Researcher: The site on this bacterial acyl carrier protein mixes greasy side chains with acidic ones, so a binder has to cover hydrocarbon without stranding charges away from water. We start from a 91-residue minibinder.

Target: MDVTHKEIFEIIENAGVAADISQINNDTSLTDAGVDSLDMANVLLGIEEKYDIKIPDEDMDKLDSINAIVAYLAKK

Starting binder: MSPEEILKALENVNEDEREEFRELLDELIKRIRKALKEYDDGEYFPDLRAFLKYFQSVRNSGVVNRRIIRLVKIVFRFFIAEERKKEKKKQ

Modeller: Every structure and outcome here is computed by structure prediction, and no binding has been measured.

Researcher: What happens in the first round, with binder replacements D47H, R67Y and I74P?

Modeller: They are predicted to diminish binding drastically, leaving no reliable pose. In the starting design, D47 on helix 3 hydrogen-bonds to target S37. On helix 4, R67 forms a salt bridge with target E49, and I74 touches target A41 and M60. Proline could disrupt that helix, but the blame can't be separated.

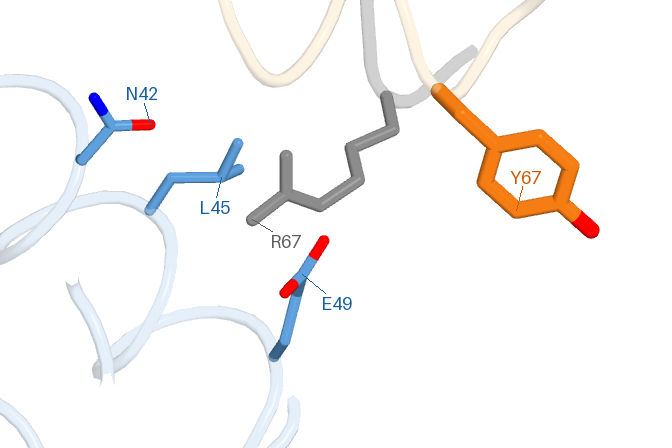
R67Y overlaid on the earlier pose near N42, L45 and E49, with the old side chain gray, the new orange and target residues blue. Only one of the repeated predictions is pictured each time, with dashes for its possible hydrogen bonds; the text counts only contacts that most of the models share.

Researcher: What about E23R, A50L and A81H?

Modeller: That set is predicted to be harmless, with no real gain. Leucine reaches target D36 and L38, where alanine only grazed L38, and H81 adds a hydrogen bond to target D61. Position 23 stays off the interface. Losses elsewhere, including binder V75 against target L38, may offset the additions. The start remains the working design.

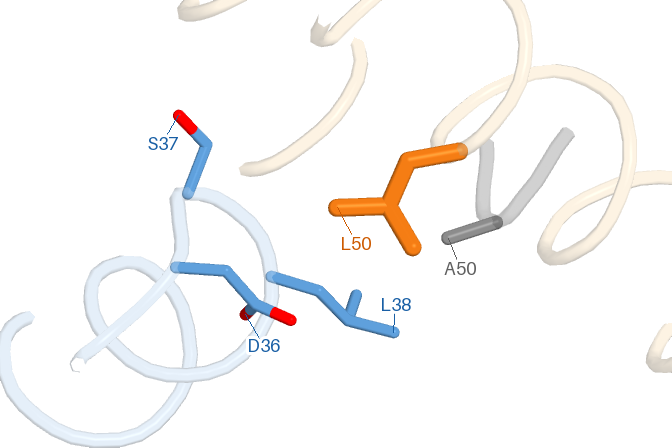
A50L beside target D36, S37 and L38.

Researcher: And E11W with R70Y?

Modeller: The variant is expected to be a far weaker binder, with no dependable placement. E11, on helix 1, paired with target K54, while R70 paired with target E48 and hydrogen-bonded to the target's I55 backbone. Bulky neutral rings may suit these charged surroundings poorly.

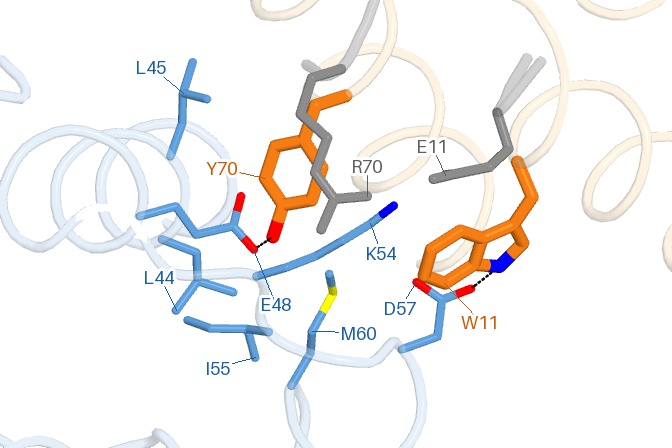
R70Y and E11W with target residues including E48, K54 and I55.

Researcher: How do R70K, K73H and F78S fare?

Modeller: They are predicted to be very harmful, and the docking becomes uncertain. Lysine preserves the charge at 70, but histidine probably weakens K73's attraction to target D57. Serine is too small and polar to cover target M40, A41 and L44 as F78 did, a plausible cause.

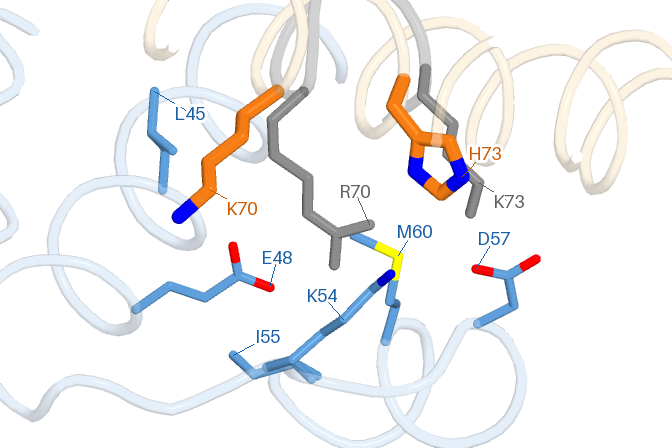
R70K and K73H near target E48, I55 and D57.

Researcher: Suppose the round is E4D and F78M.

Modeller: Predicted binding is essentially unchanged, so neither is kept. Position 4 makes no lasting contact. Methionine gives up target S37 but still covers M40, A41 and L44, suggesting that a flexible hydrophobic chain can stand in for the ring.

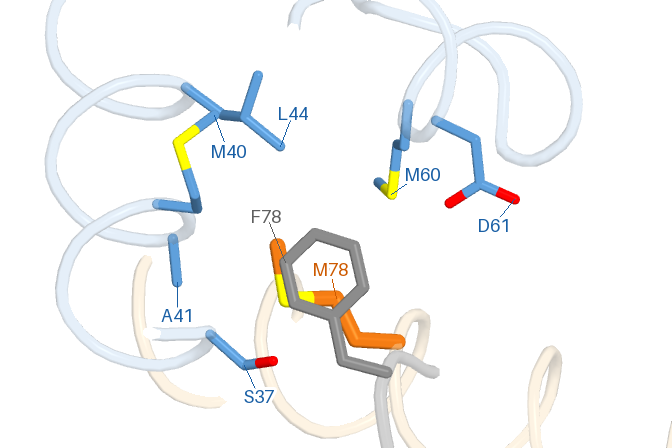
F78M among target S37, M40, A41 and L44.

Researcher: What does R67Y do alongside R77H?

Modeller: The pair is predicted to diminish binding severely, and no credible complex emerges. R67 lay along target L45 and paired with E49; R77 hydrogen-bonded to the target's D57 backbone. Removing both arginines plausibly costs reach and attraction to an acidic surface.

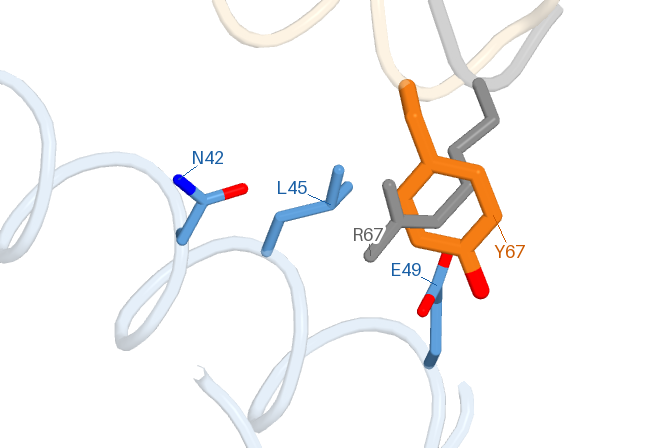
R67Y superimposed on the earlier pose by target N42, L45 and E49.

Researcher: And glutamines, F51Q and R70Q?

Modeller: A weaker binder is expected. Q51, on helix 3, hydrogen-bonds to target S37 but loses phenylalanine's contact with L38. Q70 still touches target L45, without the E48 salt bridge or the bond to I55. Uncovering the greasy L38 may be costly, though both replacements shed contacts.

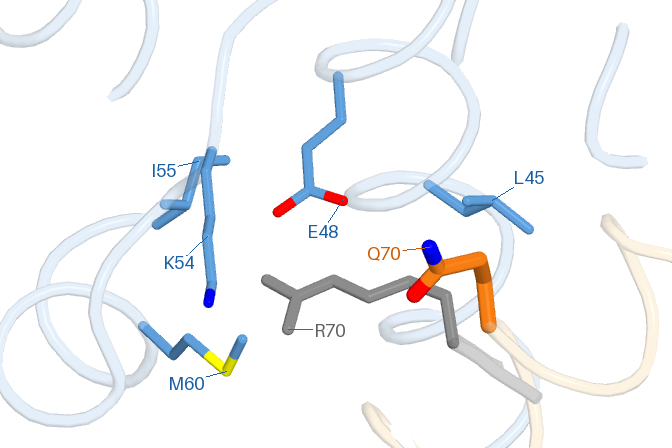
R70Q near target L45, E48 and I55.

Researcher: Take K73F, I74D and R77M.

Modeller: These are predicted to be highly harmful, with no trustworthy pose. The positive charges near target D57 disappear, and an acid replaces the isoleucine that sat against target A41 and M60. Burying a negative charge against an acidic protein is probably unfavorable.

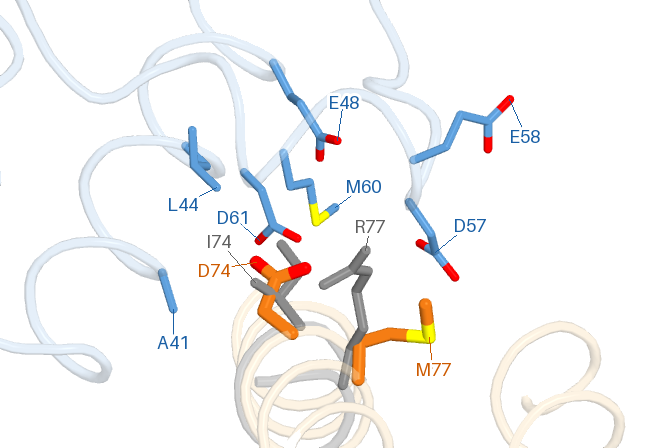
I74D and R77M laid over the earlier pose near target A41, L44, D57 and M60.

Researcher: How about R67F with I74L?

Modeller: Expect a much weaker binder, whose position can't be settled. Phenylalanine cannot pair with target E49 as R67 did. Leucine keeps position 74 hydrophobic, although its different branching could fit less well against target A41.

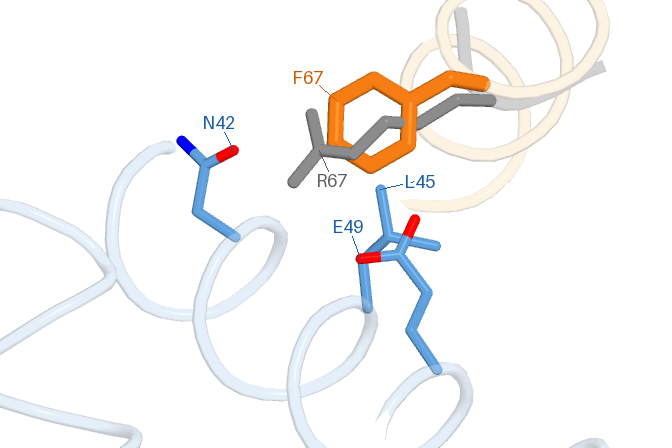
R67F placed on the earlier pose beside target N42, L45 and E49.

Researcher: What comes of E17Q, R70K and F78M?

Modeller: They are predicted to be harmless, and the working design stays. Loop position 17 is off the interface. K70 keeps target L45 and switches its salt bridge from E48 to E49, while M78 touches target S37, A41 and M60. Lysine's acceptance here points to F78S or K73H in the fourth round.

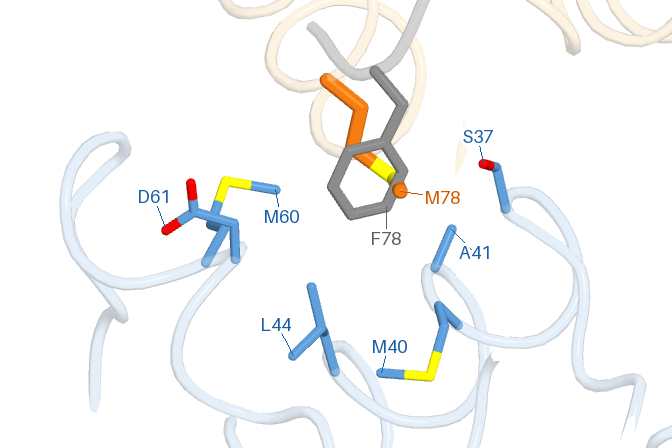
F78M with target S37, A41 and M60.

Researcher: And A50L together with R67Y?

Modeller: This is predicted to diminish binding greatly, without a convincing pose. A50L, next to target L38, was tolerated earlier, so suspicion falls on tyrosine at 67, which forfeits the salt bridge to target E49.

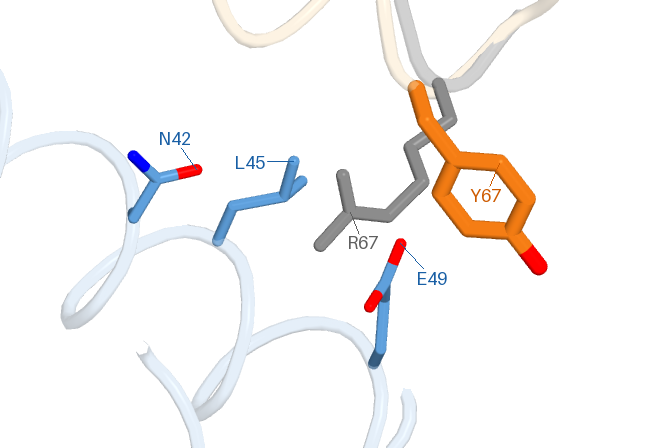
R67Y overlaid on the earlier pose, facing target N42, L45 and E49.

Researcher: What about E27A, F51W and F78M?

Modeller: The combination is predicted to boost binding and becomes the working design. Tryptophan keeps phenylalanine's contacts with target S37 and L38 and adds a hydrogen bond to S37, which its ring NH can donate. M78 covers target S37, M40 and A41, binder K85 gains a salt bridge to target D61, and position 27 makes no lasting contact. Since F78M changed little before, W51 is the likeliest contributor, though it isn't isolated.

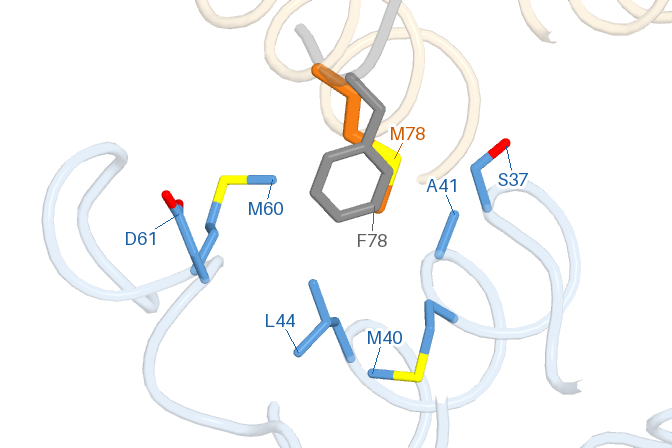
F78M against target S37, M40 and A41.

Researcher: On that background, what do D47H and R70Y do?

Modeller: They are predicted to be very harmful, leaving the docking unresolved. D47 hydrogen-bonded to target S37, and R70 lay against target L45 while pairing with E48. Both replacements appeared in earlier steep losses, so either could be responsible.

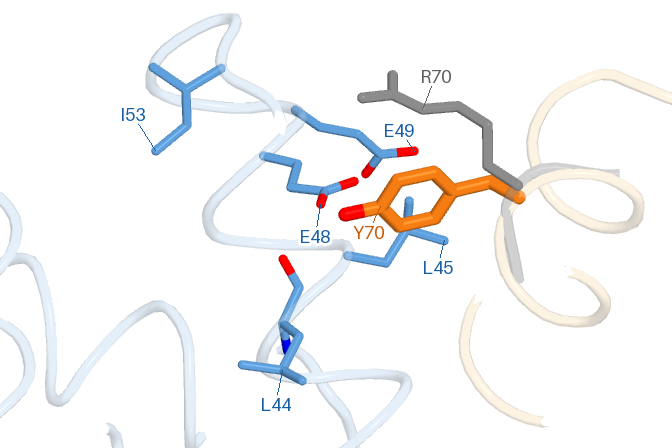
R70Y superimposed on the earlier pose near target L44, L45, E48 and E49.

Researcher: And A50L with A81H?

Modeller: This variant is expected to be a stronger binder, and both replacements join the working design. L50 reaches target D36 and L38, well beyond alanine's slight touch, and H81 hydrogen-bonds to target D61 where alanine had no partner. The pair brought no gain in the second round, so the new background or the absence of E23R may matter.

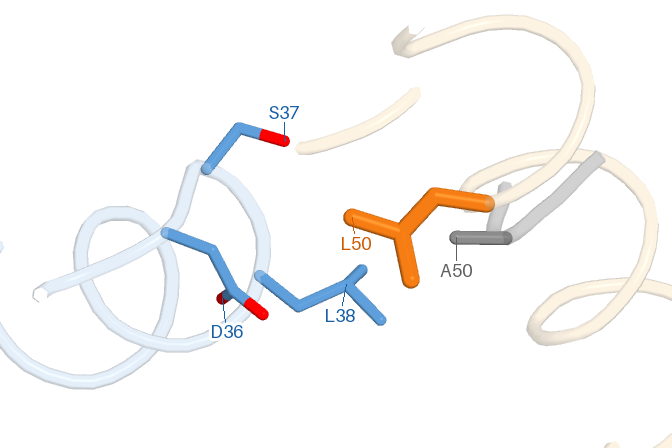
A50L next to target D36, S37 and L38.

Researcher: How does a round with R67M and L71Y go?

Modeller: It is predicted to diminish binding sharply. M67 touches target L45 and E49 but cannot form a salt bridge. Y71 retains leucine's contacts with target A41, N42 and L45 and adds a hydrogen bond to the L38 backbone. Binder R70 and R77 even gain salt bridges, so the contacts don't readily explain the drop. The lost charge at 67 or crowding at 71 might.

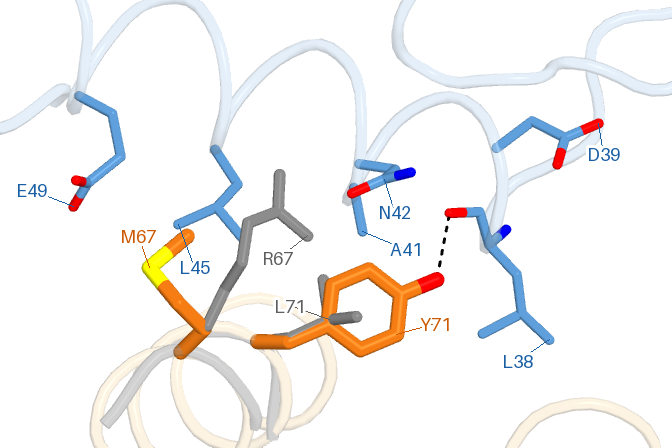
L71Y and R67M near target L38, A41, N42, L45 and E49.

Researcher: What of R70S and K85E?

Modeller: The pair is predicted to be harmless, but isn't carried forward. S70 still touches target L45, while the salt bridges from 70 to target E48 and from 85 to target D61 both vanish. Those bridges appear dispensable here, which makes F51Q the likelier culprit in the glutamine round.

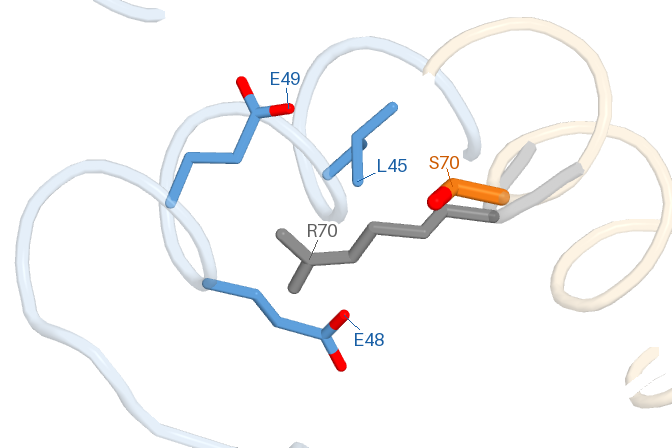
R70S by target L45, E48 and E49.

Researcher: And R70Y with R77G?

Modeller: A far weaker binder is expected, with no reliable arrangement. In the working design, R77 pairs with target D57, touches M60 and hydrogen-bonds to the I55 backbone. Glycine offers none of that and can loosen a helix. Since serine is tolerated at 70, any harm from tyrosine probably reflects its bulk.

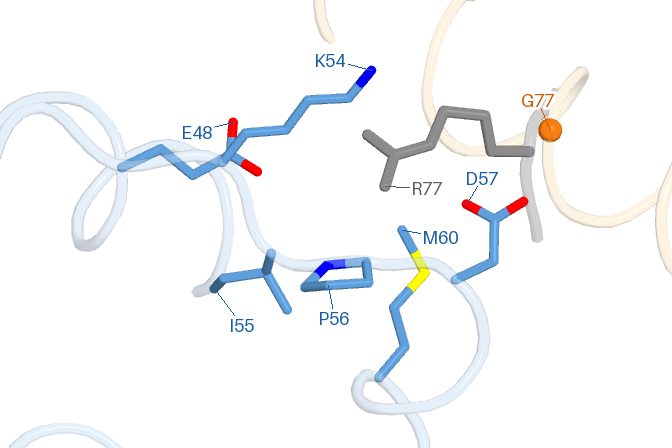
R77G laid over the earlier pose near target I55, D57 and M60.

Researcher: What happens with W51T and L71N?

Modeller: They are predicted to be severely harmful, and the pose becomes uncertain. W51 covered target S37 and L38, and L71 rested against target A41, N42 and L45. Smaller or more polar side chains probably leave those hydrophobic patches poorly covered.

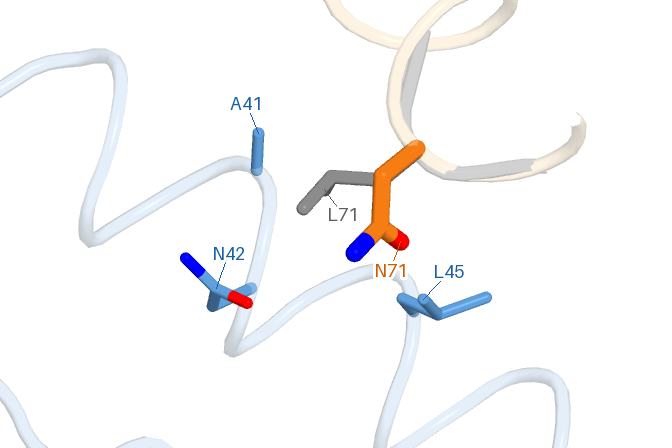
L71N placed on the earlier pose by target A41, N42 and L45.

Researcher: And D26N, Y54F and V64R?

Modeller: These are predicted to diminish binding, so they are dropped. Positions 26 and 64 make no lasting target contact, and binder F54 touches target L38 as tyrosine did. However, binder W51 and V75 both lose L38. That may account for the decline, though which replacement causes it is unclear.

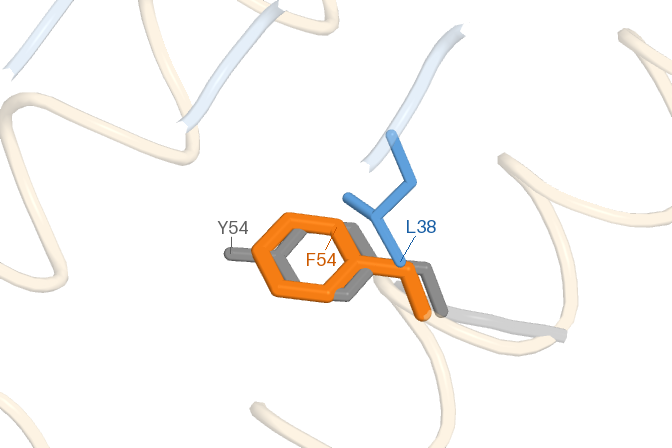
Y54F beside target L38.

Researcher: Which design is best overall?

Modeller: The one carrying E27A, A50L, F51W, F78M and A81H. It is expected to be a far stronger binder than the start, and its interface is predicted with confidence.

Final binder: MSPEEILKALENVNEDEREEFRELLDALIKRIRKALKEYDDGEYFPDLRLWLKYFQSVRNSGVVNRRIIRLVKIVFRMFIHEERKKEKKKQ

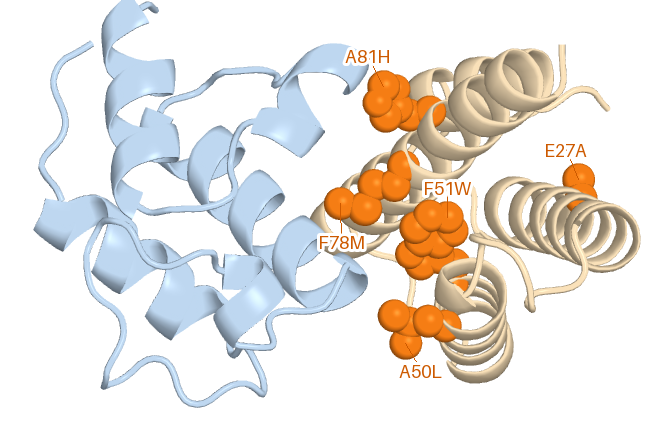
The whole final complex, with the target pale blue, the binder pale orange and side chains that differ from the start as orange spheres.

Researcher: So what does this target want from a binder?

Modeller: The predictions favor a hydrophobic center with polar partners around it. Binder L50, W51, Y54 and V75 surround target L38, with W51 and D47 also hydrogen-bonding to target S37. Binder L71, I74 and methionine or phenylalanine at 78 cover the patch around target A41, L44 and L45. At the edges, they favor arginine at 67 facing target E49, arginine at 77 facing D57, and histidine at 81 facing D61. Position 70 accepts arginine, lysine or serine.

They disfavor replacing R67 or R77, putting tyrosine at 70, and placing small polar residues, acids or proline in the hydrophobic center. Because replacements always came in groups, each of these single-position preferences remains an inference.